The target is an EfeO-type cupredoxin-like domain-containing protein from Azospirillum, possibly just one domain of it: MMSERGFAVGAAVLALWVGTAWAAEVVVEQQNKAFTPPSVTAQVGDTLTFTNGDLYTHNMFSGTLGHEFNLGGQNPGEKKSIRLTKAGTFEVECQIHPRMHLTVTVK

The starting binder is an antibody Fv: VH: EVQLVQSGAEVKKPGESLKISCRGSGYSFTSYFVGWVRQMPGKGLEWMGIIYPEYGEARYSPSFQGQVTISADKSINTAYLQWSSLKASDTAMYYCARVGVDWSTFNTWADYWGQGTLVTVSS VL: DIQMTQSPSSLSASVGDRVTITCRASQSIGSYLNWYQQKPGKTPKLLIYAASSLQSGVPSRFSGSGSGTDFTLTISSLQPEDFATYYCQQDFIPSKVSFGQGTKVEIK

Predicted starting complex, target first:
């Protein structure tokens, strides 16, 4: 979020590149029984946040080997998040709405 | 009263096709999943897969993917388990079950079970 | 994949004994754990759902406890009709539902 780039003119520069690793938030909306966007790319350490724009409860789970989870029910207007701790590609599905499918690639 | 009534026992030969049924009554059939469970002779319970009849799309456990077809006809409150070519190793008891869901947590549980359909496959 | 391991594989106990059966999941499954009873030659019957909720019509001597990876089914005072095999089942991953291998309870 913040830029840290101030400069002093004419000095010998000991540039310590302080790489700031911050958790980016990747947002996926559920609307009309679909994930929007239907695929996302993220980095290890990012947060994946689901919003529910439908008038009924959704479920998010992954059965992908090594990336198994279940976030339970998500009511209309509710946000649910997971921290992405492991690189790889996994699929997110809804237990009730079998056509709902999201591909997540974590680098 | 909630009931699941399965079709009768089958004696088949290897290579034959088979479709067994599970008819639900006494509840809103399209408001619950139907699960299928195999029990081989003298063995434990194995989850095969599940279908939500309202949408008609099945999910399979990995070891049963491509081995069977699960389907439903919601107009007659019936779920089906089907083989295109039976093997002797398909000899087992097959149960259907109604699977309830907690809409806030999405816990599920098989609360009512059919009586089972014994399938015997031998030459 | 989530492995469900029951202990013991079998046990013998007397009428009136307290019986404890455990189920261990290979990863945390929250409270997504059910217990079933199957008497010889009979259809399975739900006992406990969501780790600790008693199914309607199940005697109060049955109880479930635990969360995460370690779960317990307890029969507080074993009765002759409790001769059965007991299965735990995780429903945490809907596409990969799995049962434990079962625990056979025999009455002395």
């Amino acid at each position: 979020m913040m830029s840290e780039r101030g400069f002093a003119v004419g000095a010998a520069v000991l540039a310590l590149w302080v790489g700031t690793a911050w958790a980016a938030e990747v947002v996926v909306e559920q609307q009309n029984k679909a994930f929007t966007p239907p695929s996302v790319t993220a980095q290890v350490g990012d947060t994946l946040t689901f919003t529910n724009g439908d008038l009924y409860t959704h479920n998010m789970f992954s059965g992908t080997l090594g990336h198994e989870f279940n976030l339970g029910g998500q009511n209309p207007g509710e946000k649910k998040s997971i921290r992405l701790t492991k690189a790889g590609t996994f699929e997110v599905e809804c237990q009730i709405h079998p056509r709902m499918h999201l591909t997540v690639t974590v680098k | 009263e909630v009931q699941l009534v399965q079709s009768g026992a089958e004696v088949k030969k290897p290579g034959e096709s088979l479709k067994i049924s599970c008819r639900g009554s006494g509840y809103s059939f399209t408001s619950y999943f139907v699960g299928w469970v195999r029990q081989m002779p003298g063995k434990g319970l194995e989850w095969m897969g599940i279908i939500y009849p309202e949408y008609g799309e099945a999910r399979y456990s990995p070891s049963f993917q491509g081995q069977v077809t699960i389907s439903a006809d919601k107009s007659i409150n019936t779920a089906y388990l089907q083989w295109s070519s039976l093997k002797a190793s398909d000899t087992a008891m097959y149960y259907c079950a109604r699977v309830g869901v907690d809409w806030s947590t999405f816990n599920t549980w098989a609360d009512y079970w059919g009586q089972g359909t014994l399938v015997t496959v031998s030459s | 994949d989530i492995q469900m391991t029951q202990s013991p594989s079998s046990l013998s106990a007397s009428v009136g004994d307290r019986v404890t059966i455990t189920c261990r999941a290979s990863q945390s499954i929250g409270s997504y754990l059910n217990w079933y009873q199957q008497k010889p030659g009979k259809t399975p019957k739900l006992l406990i759902y969501a780790a600790s909720s008693l199914q309607s019509g199940v005697p109060s001597r049955f109880s479930g406890s635990g969360s995460g990876t370690d779960f317990t089914l307890t029969i507080s005072s074993l009765q002759p009709e409790d001769f059965a095999t007991y299965y735990c089942q995780q429903d945490f991953i809907p596409s990969k539902v799995s049962f434990g291998q079962g625990t056979k309870v025999e009455i002395k």

The site is a patch of loops, roughly T57 to G73 and E93 to R99 of the target. The heavy chain (HC) gathers mostly around I96 and P98, while the light chain (LC) covers F61 and E68 to N70. Binder residues carry an HC or LC prefix and are numbered sequentially along each chain, and unprefixed residues belong to the target. The structures here are computed, so every effect on binding is a prediction, not a measurement.

Is binding diminished in the LC P94Y candidate? Yes, the predicted loss is large. This CDR-L3 proline rests against F61 and Q95, and with tyrosine the complex no longer settles into a reliable pose. The larger ring may not fit, or the loop may need proline's rigidity.

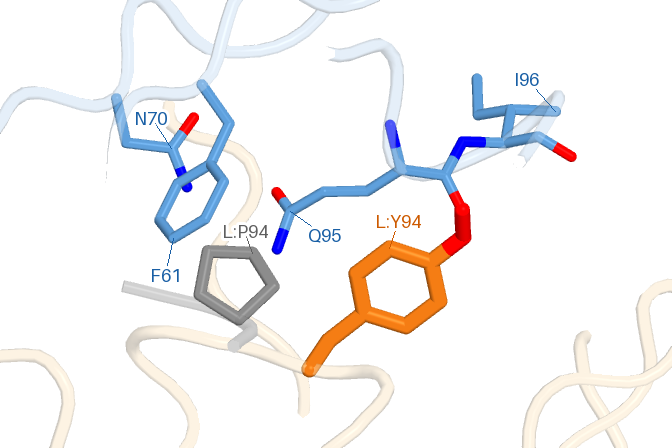
LC P94Y near target F61, N70, Q95 and I96, with the old side chain gray, the new one orange and the target's residues blue. In every panel, a dashed line is a polar contact in that particular model; the text goes by what most predictions agree on, which may be fewer bonds.

Before HC V101I goes on an order sheet, does it hurt binding? No, it is predicted to help. The CDR-H3 valine has no consistent contact, while isoleucine, one carbon longer, just reaches Q95. It may fill a little empty space, though so light a touch hardly explains the gain. This becomes the best design so far.

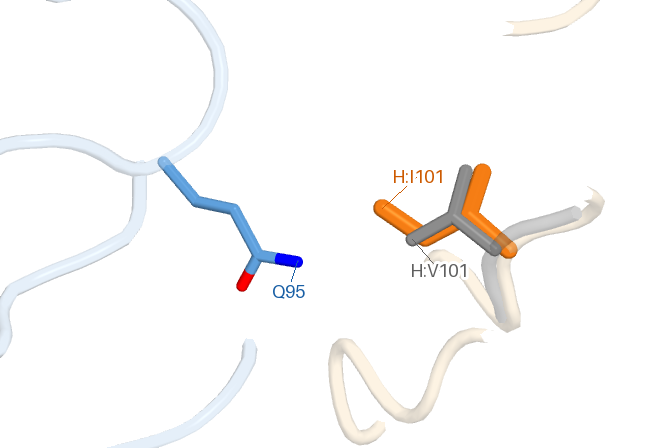
HC V101I beside target Q95.

Is HC E57F worth making? Probably not, since binding is predicted to fall sharply. The CDR-H2 glutamate lies against P98 and R99 and forms a salt bridge with the latter. Phenylalanine cannot pair with that charge, a likely reason why no dependable pose emerges.

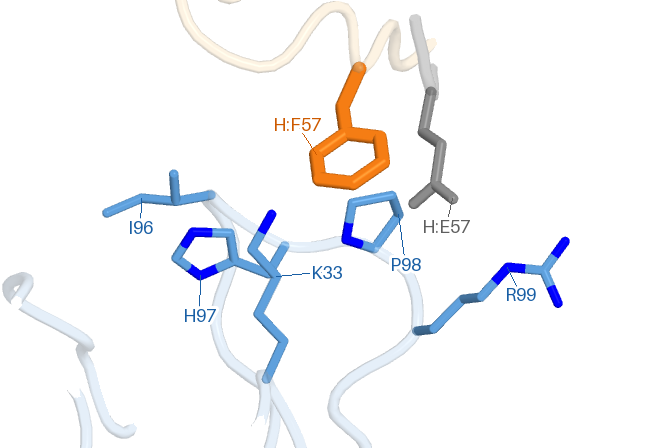
HC E57F with target I96, H97, P98 and R99.

Is binding better after HC Y55D + HC T105S + HC T108G? No, it is predicted to be much worse. HC Y55 in CDR-H2 covers I96 and H97, while the CDR-H3 threonines graze G72 and G73 (HC T105) and Q95 (HC T108). The candidate cannot be placed with confidence. Losing an aromatic surface or loosening the loop with glycine could each be responsible.

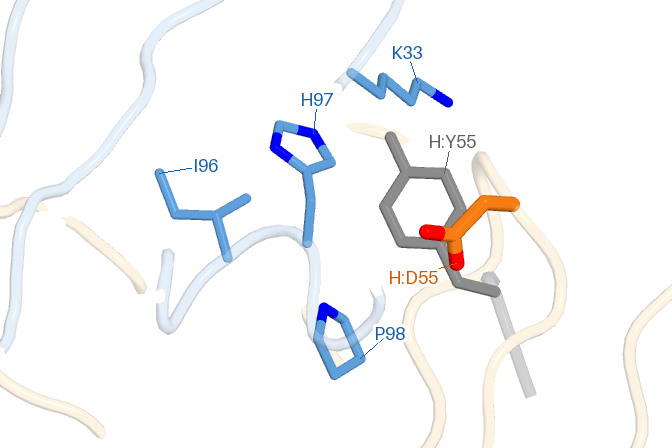
HC Y55D near target I96, H97 and P98.

Does binding drop with HC Y55K + HC F106M + LC D91S? Yes, it drops steeply in the prediction, and the pose is again uncertain. Two rings give way to flexible chains: HC Y55, and HC F106 of CDR-H3, which nestles among T57, H58, N59, G73, Q95 and I96. LC D91 only brushes N70, so the rings are the likelier explanation, though no edit is isolated.

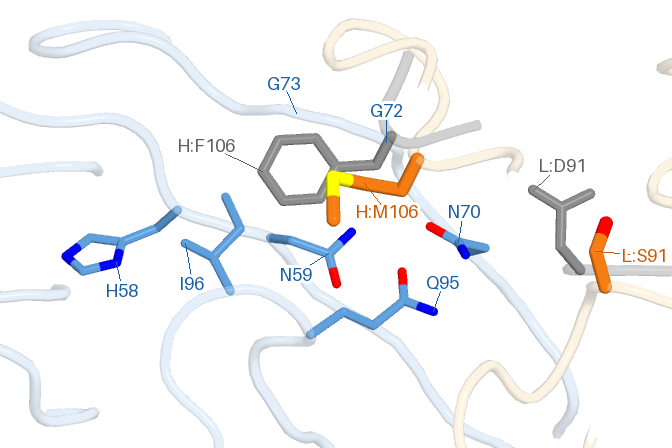
HC F106M and LC D91S among target H58, N59, N70, G73, Q95 and I96.

Does HC F33R + HC T108S + LC S95T do anything to binding? Yes, it strengthens predicted binding. In CDR-H1, a phenylalanine against I96 becomes an arginine that lies along Q95 and hydrogen bonds to it. HC S108 turns a faint touch on Q95 into another hydrogen bond, and LC T95 keeps the serine's contact with F61.

The neighbors adjust too. HC Y55 leaves I96 and H97, while HC Y52 trades I96 for Q95 and P98, gaining a hydrogen bond to the Q95 backbone. Glutamine's amide both donates and accepts hydrogen bonds, so this polar network plausibly suits it. All three edits carry forward.

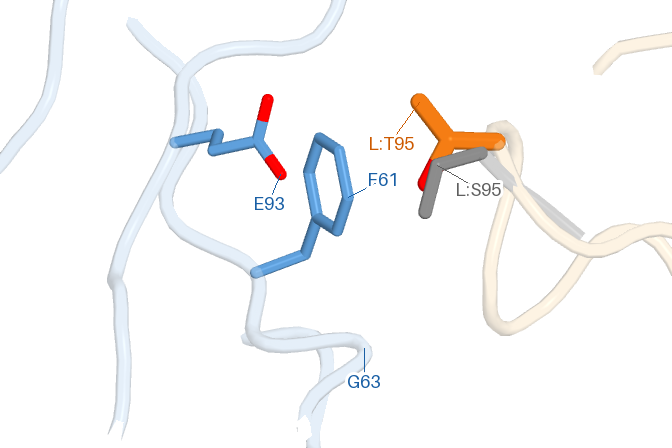
LC S95T with target F61, G63 and E93.

Is binding diminished by HC Y52K + HC R59Y + LC I93W? Yes, severely, according to the prediction, which finds no trustworthy pose. The edits remove the HC Y52 ring from Q95 and P98, take away the salt bridge from HC R59 to E93, and put a bulky tryptophan where LC I93 meets G63 and E68. Any of these could be costly.

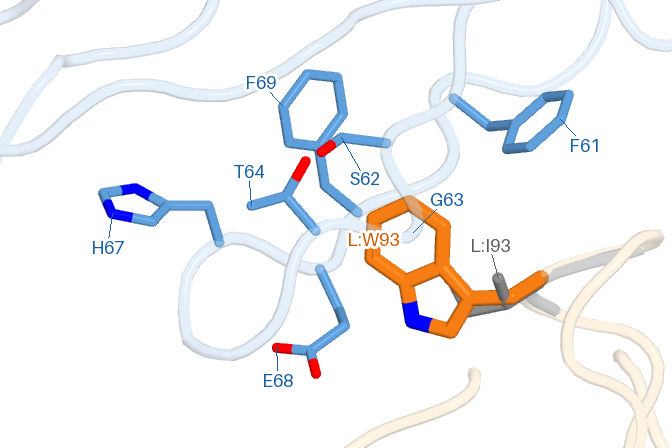
LC I93W, laid onto the earlier design's pose, near target F61, G63, E68 and F69.

Would ordering HC I101S + HC F106S + LC K96S mean giving up binding? Yes, predicted binding suffers badly, and the pose is unresolved. Serine is probably too small to replace HC I101 against Q95, fill the broad HC F106 niche, or reach the G63 backbone as LC K96 does with its hydrogen bond. Their separate costs are unknown.

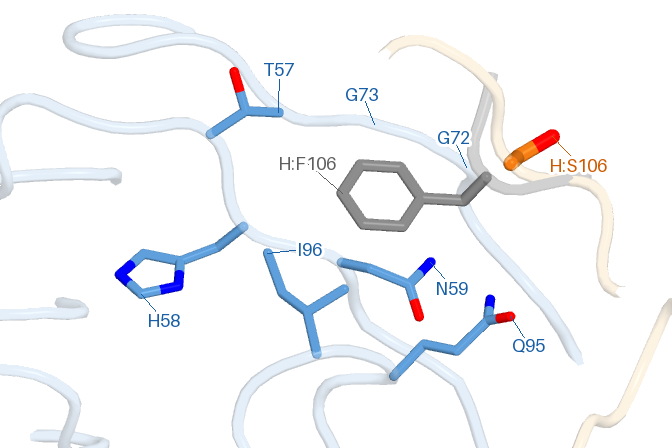
HC F106S, laid onto the earlier design's pose, among target T57, H58, N59, G73, Q95 and I96.

What about HC R33F + LC T95E + LC V97Y? It looks unpromising, with a large fall in predicted binding. The restored phenylalanine loses arginine's hydrogen bond and only skims Q95, and HC Y52 lets go of Q95 and P98. LC E95 still meets F61 but brings a negative charge close to E93, probably repelling it. LC Y97 grazes Q95, where valine had no regular contact.

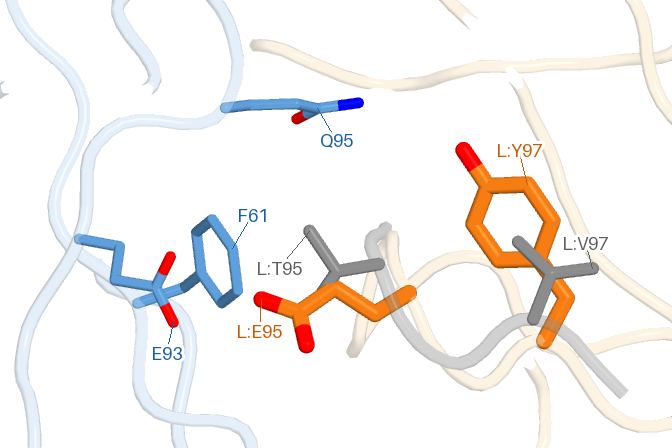
LC T95E and LC V97Y near target F61, E93 and Q95.

Is binding better after HC W103F? No, it is predicted to be about the same. Both rings rest on I96 from CDR-H3, suggesting that one ring covers this hydrophobic side chain well enough. The best design so far keeps its tryptophan.

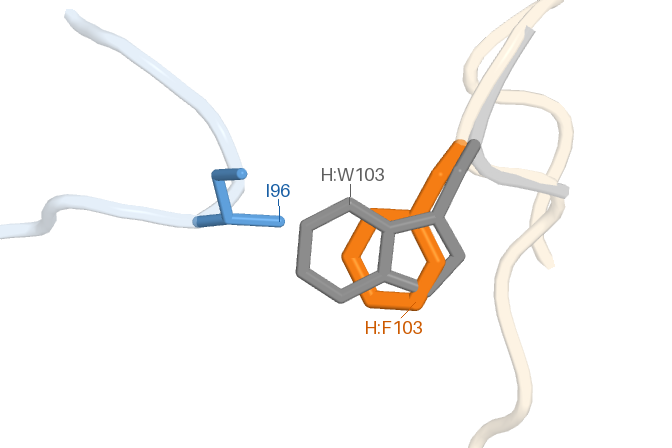
HC W103F against target I96.

Does binding drop in the HC W103Y + LC G30K + LC V97Y candidate? No, the prediction has it climbing. HC Y103 keeps the I96 contact, and LC Y97 again lightly touches Q95, although HC F106 stops packing against that residue. In CDR-L1, lysine reaches from a position with no stable contact to hydrogen bond with the N70 backbone. That bond is an appealing explanation, but it is not tested alone. The three edits join the best design so far.

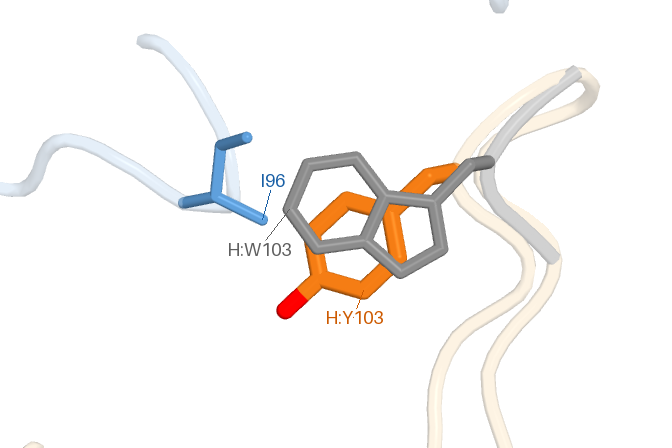
HC W103Y against target I96.

Does HC Y52F + HC Y55F + HC S108T change binding at all? Yes, it weakens it in the model. HC F55 keeps the contacts that tyrosine now makes with P98 and R99. HC F52 holds P98 but, lacking a hydroxyl, loses its bond to the Q95 backbone, along with its packing there. HC T108 loses serine's bond to Q95, and HC R33 switches from that side chain to the backbone. A few contacts appear elsewhere, but the frayed Q95 network seems to matter more.

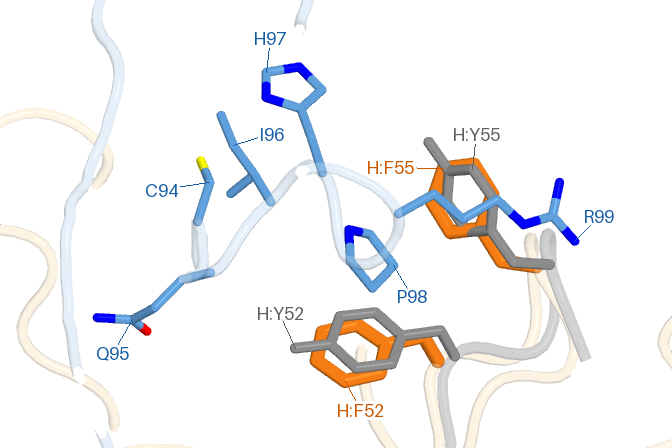
HC Y52F and HC Y55F along target Q95, I96, P98 and R99.

Is binding diminished in the LC F92N candidate? Yes, it is predicted to be weaker. The backbone at this CDR-L3 position still hydrogen bonds to N70, but asparagine loses the ring's packing against F69 and N70. HC F106 regains contact with Q95, apparently without making up for it. This single edit suggests that the ring itself is useful.

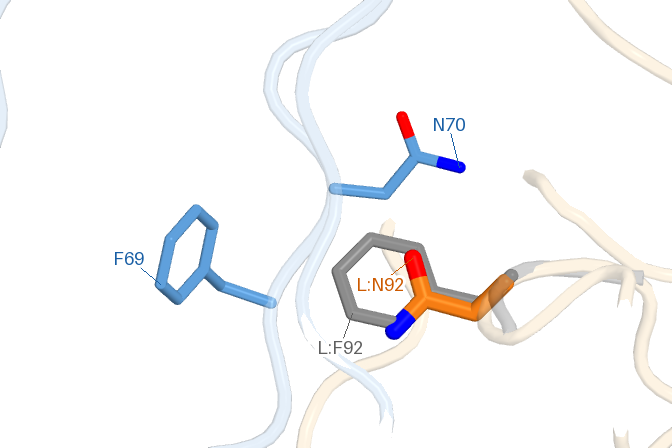
LC F92N beside target F69 and N70.

If HC E57D goes on the order sheet, will binding suffer? No, the predicted effect is essentially neutral. The shorter aspartate keeps the P98 contact and the R99 salt bridge, and also lies against R99. Set beside the phenylalanine result, this suggests that charge matters more than length here. Glutamate stays.

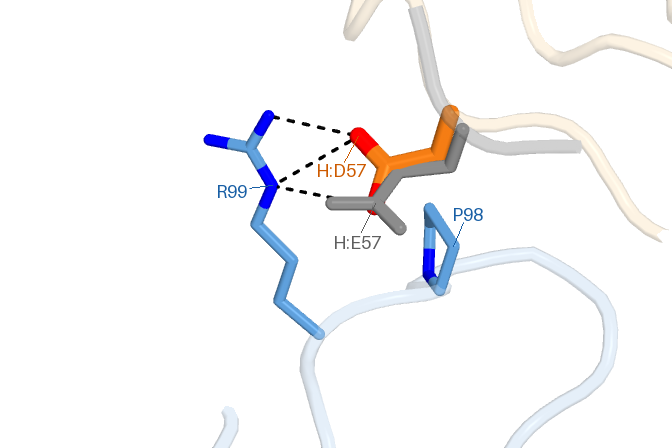
HC E57D with target P98 and R99.

Is HC Y55D + LC K30R + LC T95E worth a try? Probably not, as much weaker binding is expected. HC D55 loses the R99 contacts and scarcely reaches P98, and HC Y52 again comes off Q95 and P98. LC R30 keeps the bond to N70 but sits near the positive K80, while LC E95 once more approaches the negative E93. Lost packing and like charges may both contribute.

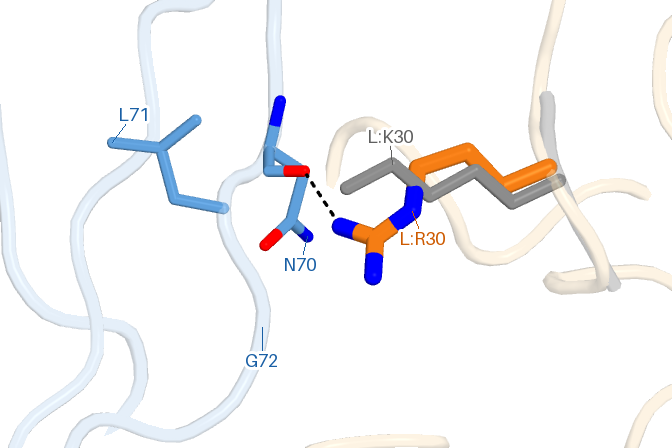
LC K30R near target N70, L71 and G72.

Is binding better after HC S104L + HC F106Y + LC P94G? No, the model makes it worse. HC Y106 keeps most of phenylalanine's contacts and adds hydrogen bonds to T57, while HC L104, like the serine before it, only skims the target. LC G94 gives up most of proline's contact with F61 and Q95, and HC R33 stops packing against Q95. The lost packing and a floppier CDR-L3 may outweigh the new bonds, so tyrosine itself cannot be blamed.

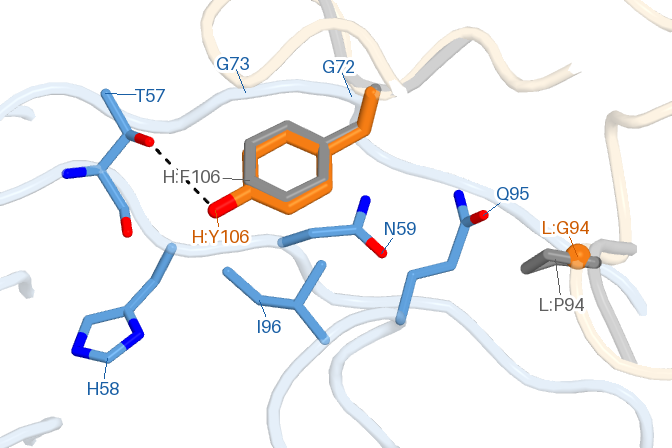
HC F106Y and LC P94G among target T57, H58, N59, G73, Q95 and I96.

The best design overall carries HC F33R + HC V101I + HC W103Y + HC T108S + LC G30K + LC S95T + LC V97Y. It has a confidently modeled interface and is predicted to bind far better than the start: VH: EVQLVQSGAEVKKPGESLKISCRGSGYSFTSYRVGWVRQMPGKGLEWMGIIYPEYGEARYSPSFQGQVTISADKSINTAYLQWSSLKASDTAMYYCARVGIDYSTFNSWADYWGQGTLVTVSS VL: DIQMTQSPSSLSASVGDRVTITCRASQSIKSYLNWYQQKPGKTPKLLIYAASSLQSGVPSRFSGSGSGTDFTLTISSLQPEDFATYYCQQDFIPTKYSFGQGTKVEIK

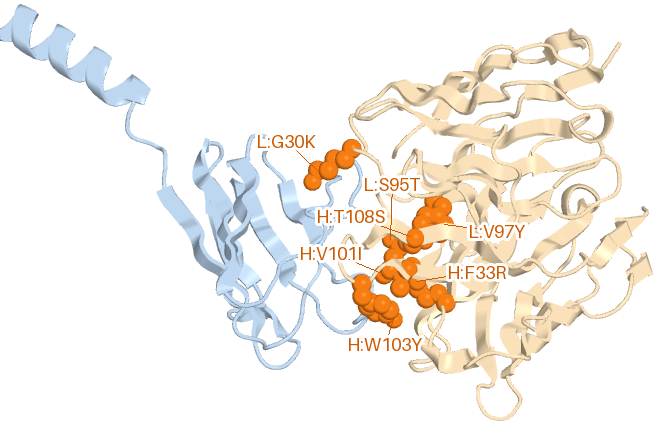
The whole final complex, with the target pale blue, the binder pale orange and the side chains that differ from the start as orange spheres.

For this target, the predictions favor surrounding Q95 with hydrogen-bond partners (HC R33, HC Y52 and HC S108), with HC I101 packed alongside. They favor rings on the surrounding surfaces: HC F106 between T57–N59, G72–G73 and I96, HC Y55 over P98 and R99, LC F92 against F69 and N70, and an aromatic at HC position 103 on I96. Charges are best matched, with an acid at HC position 57 for R99 and HC R59 for E93, while LC K30 and LC K96 reach the target's backbone. Near F61, they favor LC P94 and a small, uncharged side chain at LC position 95.

The changes to avoid are an acid beside E93, small or flexible replacements for the rings at HC positions 52, 55 and 106, and stripping away the bonds to Q95, though these come from combined edits. Single edits argue more directly for keeping the proline at LC position 94, the ring at LC position 92 and the acid facing R99.